A protein surface that mixes oily side chains with charged ones sets a binder two tasks: to cover the nonpolar patches, and to repay any polar group it strips of water. The site considered here, on an AraC effector-binding domain-containing protein from Burkholderiaceae, is such a surface, built mostly of helices and loops. The binder is a 79-residue miniprotein. All structures and binding outcomes described here are computed, and none is measured.

The target sequence: MPKQLQHFDAFTVSGLSIRTQNSDESNPKTAKIGALWRDFFGRDLMNSISNREPNTPIYGVYSGYDSDQNGLFDVNAGVRVSDLLDNDETDVEVGATTNEFTNIDIEAGEYMAFPTTGDMPQRIIDGWGMVWAHFEGETTYKRRFTTDFEQYVDNDNVVIYIAVEKK

The starting binder: MRRRRKLTREEIRRIIREGWEEYLEVDPDVRPLTDEEVEFIVDYFQYLAERYGNFSEEQIRMLLNRFRTFYHLRRAERR

Predicted complex (target, then binder):
């Protein structure tokens, strides 16, 4: 159980968003996450978001939790963006607001890191299994259910970050 | 959270076969799994259950969908 806490300052991810729940994702007729990622990569969107911070990872962001992992939540497939403080010019630029992109703010705070191992695609499955097992046990930290994210640095470096707070 | 009962290998296989058949109905880019591919995926879920604890049918279906997602992305990269 070698998980480490890591502090993140707030940052913004821009990309495609859907709203779903686990019961929807277990049924191919209602599942949305697959199509989300197919669209993100199939349309080459990581290269189309003009205010992307260069050389930063692709993110899968979980947010908008109605309750815990068993309720509705949002998923965003996107990239880290900058220059959102320049609102007059940013609002009219091609990209985030006019091209169906949604901005999600990653909440500043403590995150528990779950580095994945193995090859894709198995490493993401292994990683979520590890997350679920960790929080089923007795822990010093509980999940906040604010923002959680998968960070895809490359095929060999994928980390799941879970927002936590001390009990 | 309560620990879930251990699913048998046959139950896991059923879940995988049924889940994948549903994908074939709704996703034109999905192909049927061979018997060898089914057994590999069954072995992998049993391995994960030994490592992280038993999975519910819902969890297996969710993880299978994540597997399909990345499998689809690998096909797109080859084009």
């Amino acid at each position: 159980m070698p998980k480490q806490l890591q502090h993140f300052d707030a940052f913004t991810v821009s990309g495609l968003s859907i709203r779903t729940q686990n019961s929807d994702e277990s049924n191919p007729k209602t599942a949305k996450i697959g199509a989300l990622w197919r669209d993100f990569f199939g349309r080459d969107l990581m290269n189309s978001i003009s205010n992307r911070e260069p050389n930063t990872p692709i993110y899968g962001v979980y947010s908008g939790y109605d309750s815990d992992q068993n309720g509705l939540f949002d998923v965003n497939a996107g990239v880290r963006v900058s220059d959102l403080l320049d609102n007059d010019e940013t609002d009219v630029e091609v990209g985030a607001t006019t091209n169906e992109f949604t901005n999600i703010d990653i909440e500043a705070g403590e995150y528990m890191a779950f580095p994945t191992t193995g090859d894709m695609p198995q490493r993401i499955i292994d990683g979520w299994g590890m997350v679920w097992a960790h929080f089923e046990g007795e822990t010093t930290y509980k999940r906040r259910f604010t923002t959680d994210f998968e960070q895809y640095v490359d095929n060999d470096n994928v980390v799941i970050y879970i927002a936590v707070e001390k009990k | 959270m309560r620990r879930r009962r251990k699913l048998t290998r046959e139950e896991i296989r059923r879940i995988i076969r049924e889940g994948w058949e549903e994908y074939l109905e709704v996703d034109p880019d999905v192909r049927p799994l061979t018997d060898e591919e089914v057994e590999f995926i069954v072995d992998y879920f049993q391995y994960l259950a030994e490592r992280y604890g038993n999975f519910s049918e819902e969890q297996i279906r969710m993880l299978l969908n994540r597997f399909r997602t990345f499998y689809h992305l690998r096909r797109a990269e080859r084009r």

Each trial alters the template, meaning the best design so far, and is judged against it. Swapped residues belong to the binder, and the residues they touch belong to the target.

The first swap is Y44F, in the binder's second helix. Tyr44 lies against Gln122 and Ile125 and hydrogen-bonds to the Gln122 backbone. The predicted effect is positive, and the variant becomes the template. Phe44 keeps both packing partners without the hydrogen bond, which suggests that the ring does the useful work and the hydroxyl does not repay the cost of leaving water.

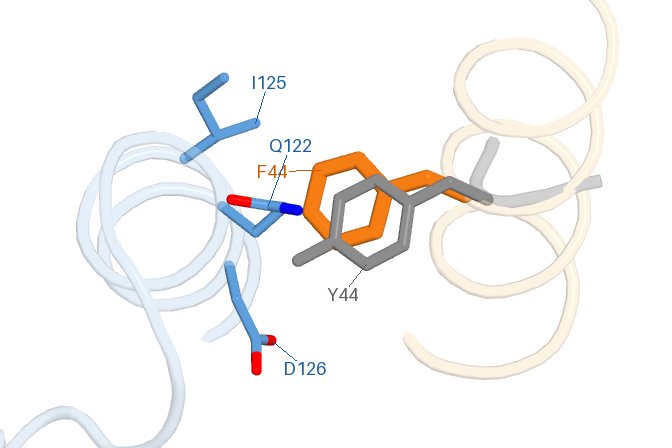
Y44F beside target Gln122, Ile125 and Asp126, with the old side chain gray, the new one orange and target residues blue, as in all close-ups. Here and below, any dashes link polar atoms that lie close in one sampled model; the text counts only contacts that most of the models share.

F44I then exchanges that ring, still resting on Gln122 and Ile125, for a branched aliphatic group. The variant underperforms in silico, and the model cannot place it with confidence. Hydrophobicity alone seems insufficient here; the reach and flat face of a ring may matter.

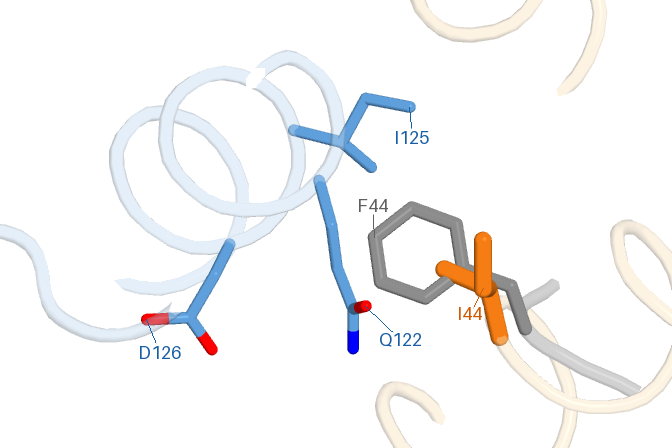
F44I with target Gln122, Ile125 and Asp126.

Y52M/R66K alters two helices at once. Tyr52, in the second, hydrogen-bonds to Asp126 and covers Gly129, Met130 and Ala133. Arg66, in the third, hydrogen-bonds to the target's Tyr62, touches Ile125 and forms a salt bridge with Glu150. By the model, this variant is far less likely to bind, and no reliable arrangement emerges. Methionine lacks the hydroxyl and lysine offers fewer hydrogen-bond donors than arginine, but the trial cannot divide the blame.

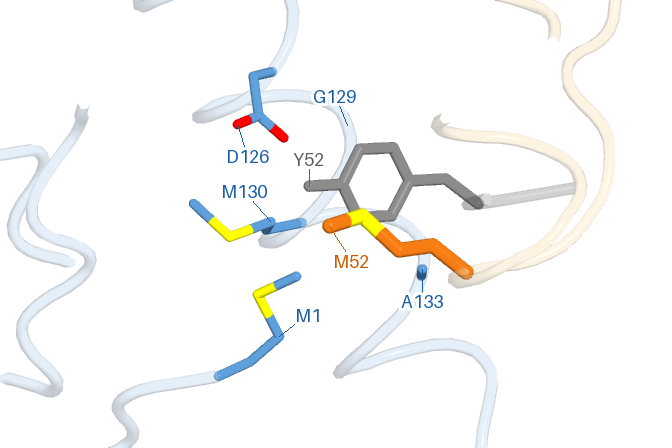
Y52M with target Asp126, Gly129, Met130 and Ala133.

E58D shortens a third-helix side chain that reaches the target's Ser23 and Ser26. The predicted effect is negative. Asp58 retains only Ser26. Since the charge is unchanged, the likely causes are shorter reach and aspartate's poorer fit to a helix.

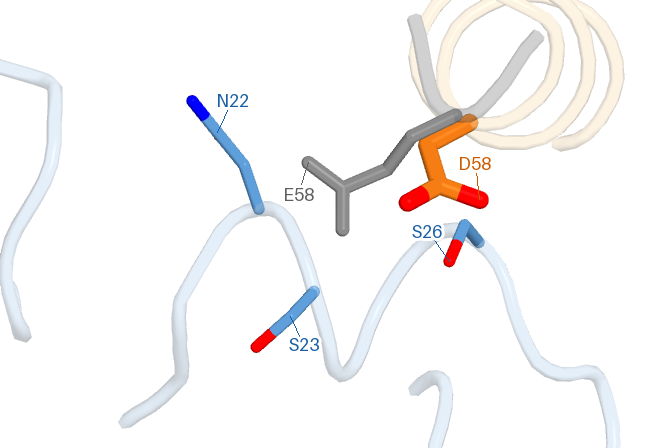
E58D near target Asn22, Ser23 and Ser26.

In the first helix, V26W puts the largest side chain in place of a valine that touches Pro28. The design underperforms in silico and has no dependable docked position. The indole may be too bulky beside this target loop, though there are no contacts to confirm it.

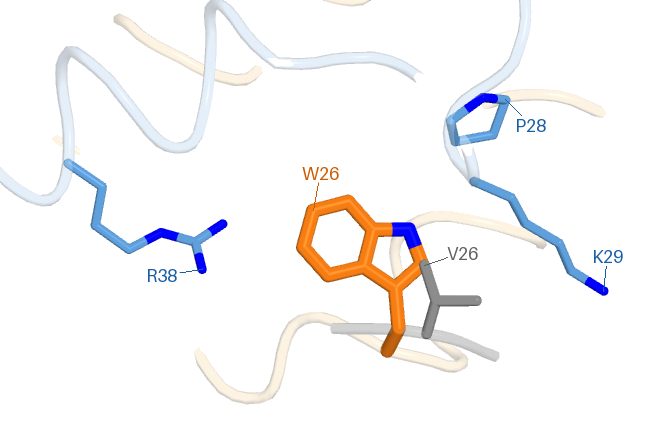
V26W with target Pro28, Lys29 and Arg38.

M1I/Y52M changes the binder's terminal Met1, which touches Glu136, along with Tyr52, the partner of Asp126 and the nearby helix surface. The predicted effect is strongly negative, and the complex is too uncertain to read. Both double swaps containing Y52M have fared badly, which casts suspicion on it without isolating it.

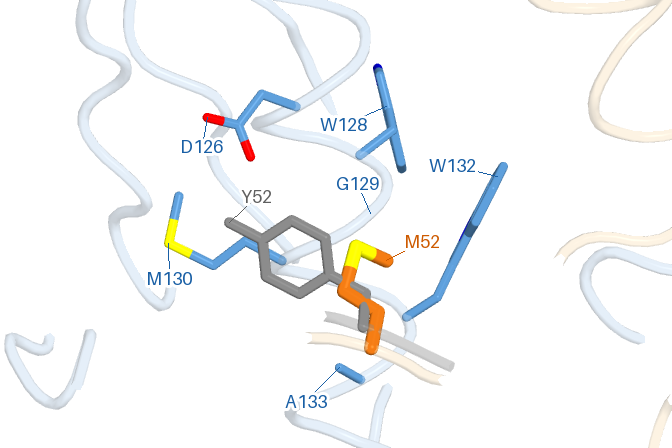
Y52M, laid onto the template's pose, with target Asp126, Gly129, Met130, Trp132 and Ala133.

E22I removes a first-helix charge from a side chain that leans on Pro28. The variant outperforms the template in silico and replaces it. Ile22 touches Lys29 as well as Pro28. A proline ring and the hydrocarbon stem of a lysine make a nonpolar ledge, which plausibly suits isoleucine better than glutamate.

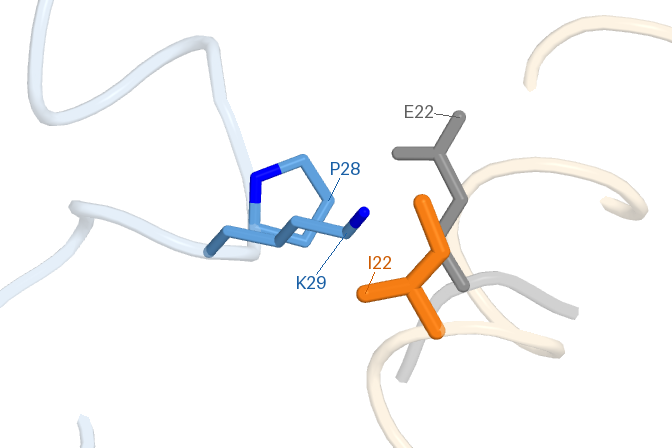
E22I against target Pro28 and Lys29.

M62I/H72D falls within the third helix. Met62 sits among the target's Asn22, Glu25, Ser26 and Trp132, while His72 only grazes Arg38. The model finds the variant more likely to bind, and both swaps are kept. Ile62 has the same partners as the methionine, and Asp72 makes no stable contact. Elsewhere, binder Arg66 gains Ile33 and binder Thr69 loses Trp37. A less flexible side chain at 62 or a negative charge near Arg38 could help, but the contacts do not settle the matter.

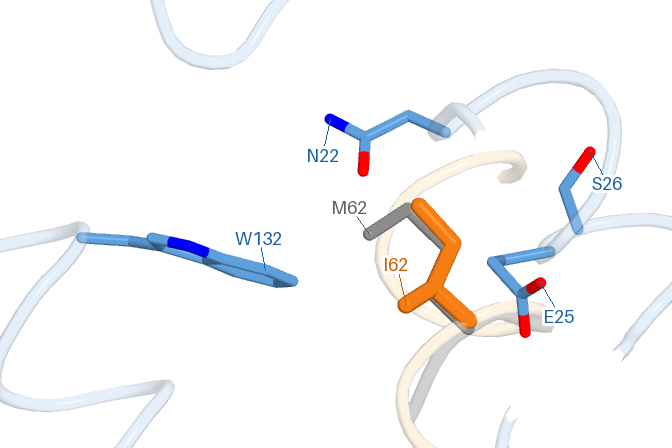
M62I among target Asn22, Glu25, Ser26 and Trp132.

R68F replaces a third-helix arginine that lies close to the like charge of Arg38. The predicted effect is neutral, so the template stands. Phe68 finds no lasting partner; binder Leu73 picks up Arg38, and binder Tyr23 lets go of Pro28. Any repulsion relieved is apparently small or offset.

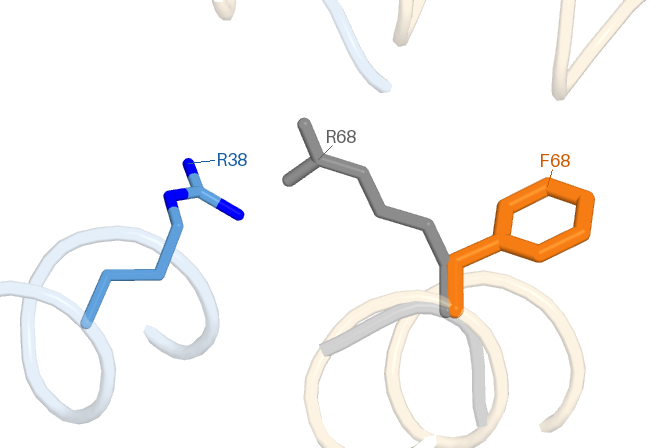
R68F near target Arg38.

N65L, in the same helix, replaces an asparagine that hydrogen-bonds to the backbone of the target's Glu25. This design is less likely to bind, by the model. Leu65 rests on Pro28 but cannot make that bond, and the nonpolar contact seems a poor exchange for a satisfied backbone group.

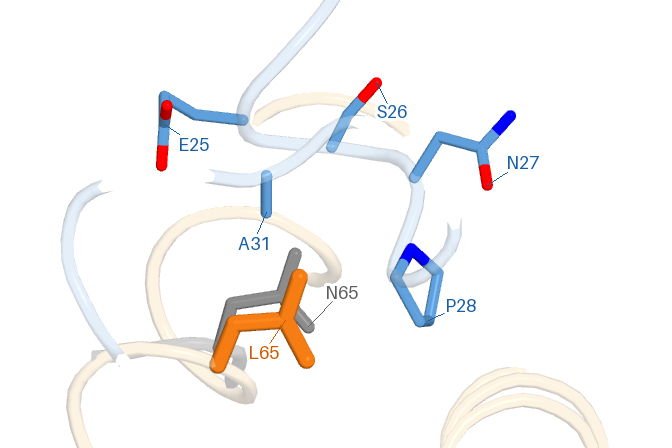
N65L beside target Glu25, Ser26, Asn27, Pro28 and Ala31.

Next comes Y52M alone, replacing the tyrosine that bonds to Asp126 and spans Gly129, Met130 and Ala133. It underperforms in silico. Met52 still touches Asp126, Gly129 and Met130, but the hydrogen bond and the Ala133 contact are gone, and binder Phe55 loses Trp132. New contacts from binder Arg51 to Asp126 and binder Phe45 to Ile125 do not make up the difference. Glycine and alanine leave a shallow patch on a helix, and tyrosine probably suits it by laying a ring there while offering a hydroxyl to the aspartate.

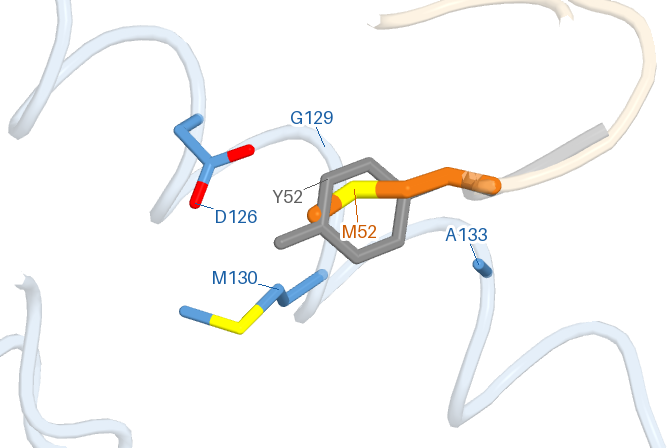
Y52M over target Asp126, Gly129, Met130 and Ala133.

G19E/D27Q/F67Y touches three regions. Gly19, in the first helix, barely reaches Pro28; Asp27, in the following loop, forms a salt bridge with Arg38; and Phe67, in the third helix, lies on Pro121, Gln122 and Ile125. The predicted effect is positive, and all three swaps enter the template. Glu19 settles on Pro28, and Gln27 stays against Arg38 without the charge pairing. Tyr67 now contacts Ile124, Ile125, Trp128 and Glu150, hydrogen-bonding to the last two.

Around them, binder Glu25 gains a salt bridge with Lys29, while binder Arg66 gives up its links to Glu150 and Tyr152. A hydroxyl with two partners is an attractive explanation, but no swap can be credited individually.

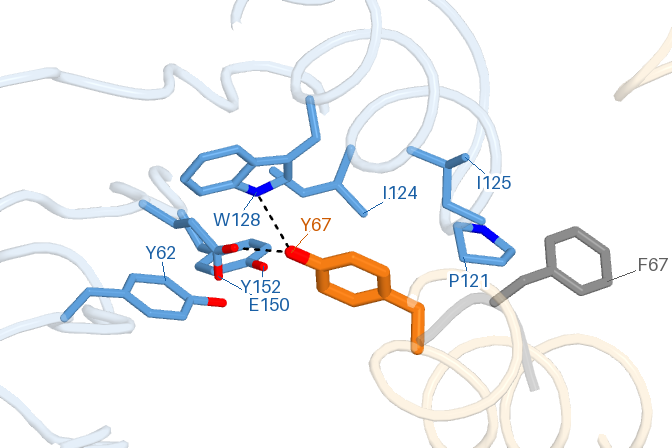
F67Y among target Pro121, Ile124, Ile125, Trp128, Glu150 and Tyr152.

Y23W/Y52E replaces two tyrosines. In the current template, Tyr23 of the first helix hydrogen-bonds to Arg38, and Tyr52 holds its usual place by Asp126 and Gly129. By the model, binding becomes less likely. Trp23 touches Pro28 and makes no bond to Arg38. Glu52 keeps Gly129 and Met130 but brings a negative charge up to Asp126. Either the missing hydrogen bonds or the repulsion could be responsible.

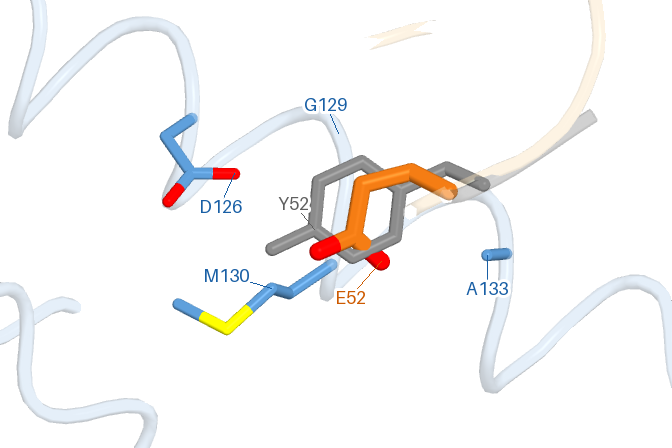
Y52E with target Asp126, Gly129, Met130 and Ala133.

E19Q neutralizes the glutamate lying on Pro28 while preserving its size. The variant underperforms in silico. Gln19 still touches Pro28, yet binder Glu25 and Val26 both lose Lys29, and binder Arg68 loses a hydrogen bond to the Pro28 backbone and sits near Arg38. The negative charge may help to position the first helix against this basic part of the target.

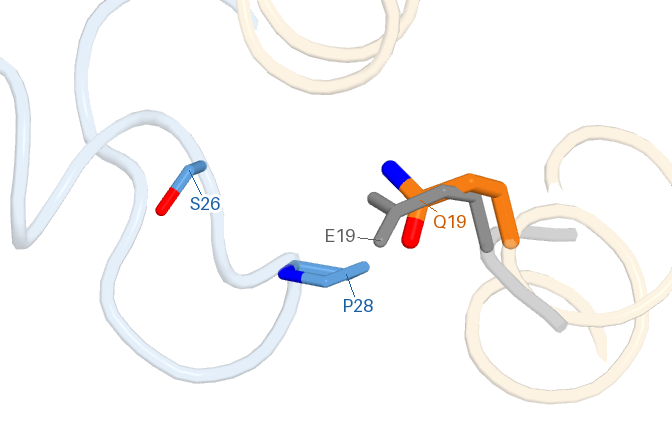
E19Q near target Ser26 and Pro28.

E25H/N65H/D72R changes three polar residues. In the template, the binder's Glu25 pairs with Lys29 and Asp72 now pairs with Arg38, while Asn65 bonds to the backbone of the target's Glu25 and touches Pro28 and Ala31. The predicted effect is strongly negative. His65 preserves the backbone bond and adds contacts with Ser26 and Asn27, whereas His25 and Arg72 have no steady partners. The two broken salt bridges are the likelier cause, although histidine at 65 is not cleared.

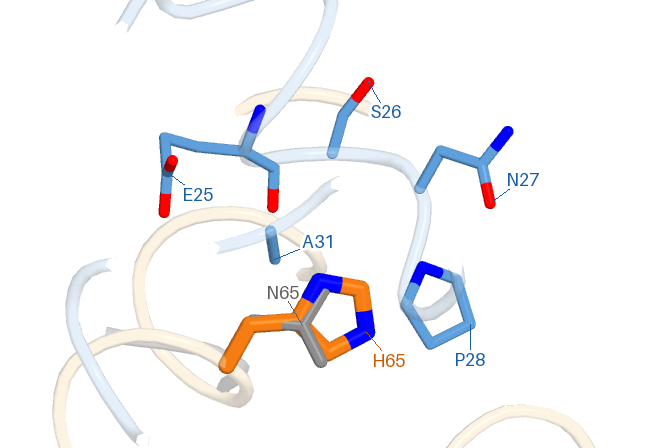
N65H beside target Glu25, Ser26, Asn27, Pro28 and Ala31.

F44V puts a small branched group in place of the ring on Gln122 and Ile125. The model rates the variant less likely to bind. Val44 reaches Gln122 but not Ile125. Taken with the isoleucine result, this suggests that the position needs an aromatic ring to span both residues.

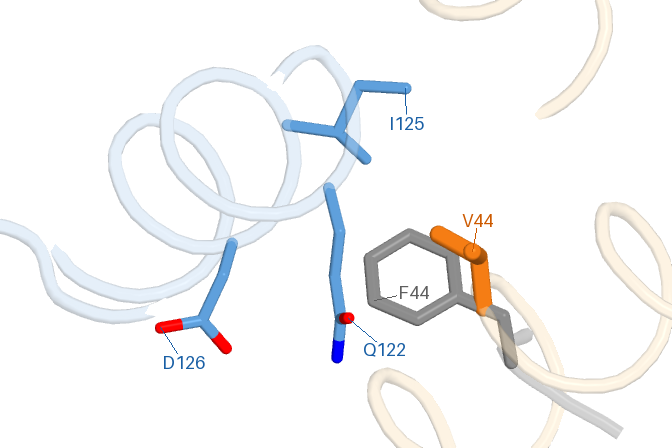
F44V with target Gln122, Ile125 and Asp126.

Y23Q substitutes an amide for the phenol that hydrogen-bonds to Arg38. It underperforms in silico by a wide margin. Gln23 merely brushes Pro28. The interface also shifts, as binder Arg66 regains Glu150 and Tyr152 while binder Phe45 loses Ile125 and binder Asn65 loses Ala31. Neither glutamine nor tryptophan reproduces the bond to Arg38, so tyrosine's particular length and hydroxyl appear to matter.

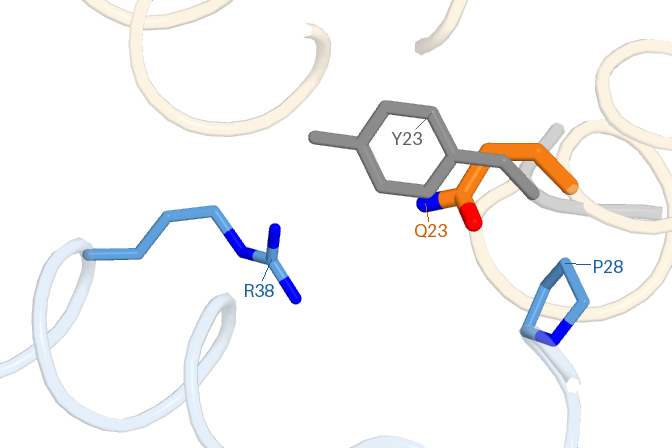
Y23Q with target Pro28 and Arg38.

F70L trims a third-helix ring nestled among Trp37, Phe41, Met120 and Tyr152. By the model, the result is far less likely to bind. Leu70 leaves all of these partners and touches only Pro121, and the binder's Glu25, Gln27 and Phe45 lose contacts too. This largely aromatic pocket probably needs a ring to fill it, and may steady the rest of the interface.

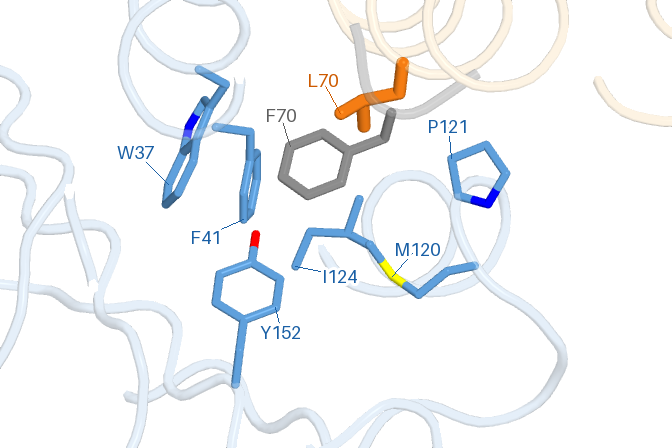
F70L among target Trp37, Phe41, Met120, Pro121 and Tyr152.

The best design overall carries G19E/E22I/D27Q/Y44F/M62I/F67Y/H72D. It far outperforms the starting binder in silico, and its interface is predicted with confidence.

The final binder: MRRRRKLTREEIRRIIREEWEIYLEVQPDVRPLTDEEVEFIVDFFQYLAERYGNFSEEQIRILLNRYRTFYDLRRAERR

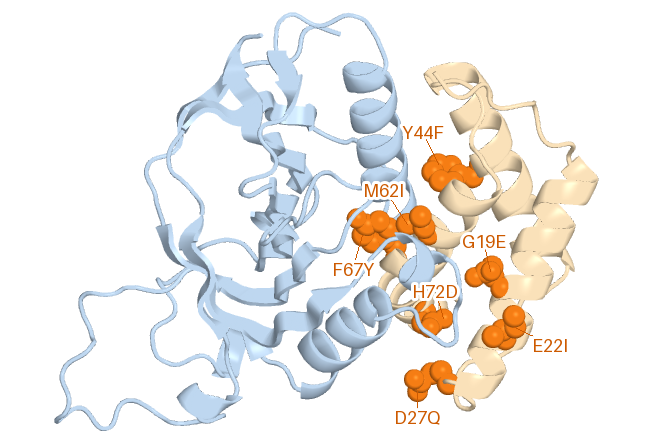
The whole final complex, with the target pale blue, the binder pale orange and the side chains that differ from the start as orange spheres.

For this target, the predictions favor aromatic rings matched to their surroundings. Binder Phe70 fills the pocket of Trp37, Phe41, Met120 and Tyr152, and binder Phe44 spans Gln122 and Ile125. Tyrosine is preferred where a polar partner lies within reach: binder Tyr52 for Asp126 and binder Tyr23 for Arg38. Binder Tyr67, bonded to Trp128 and Glu150, fits this pattern, though it is tested only alongside other swaps.

Along the target's Pro28 loop, the predictions favor isoleucine at binder position 22, glutamate at 19 and an asparagine at 65 that can bond to the backbone. Less directly, they support acids at binder positions 25 and 72, facing Lys29 and Arg38. They disfavor aliphatic replacements for the rings at 44, 52 and 70, glutamine at 23, tryptophan at 26 and a shortened acid at 58. Combined swaps also caution against placing an acid beside the target's Asp126 or reversing the charge that faces its Arg38.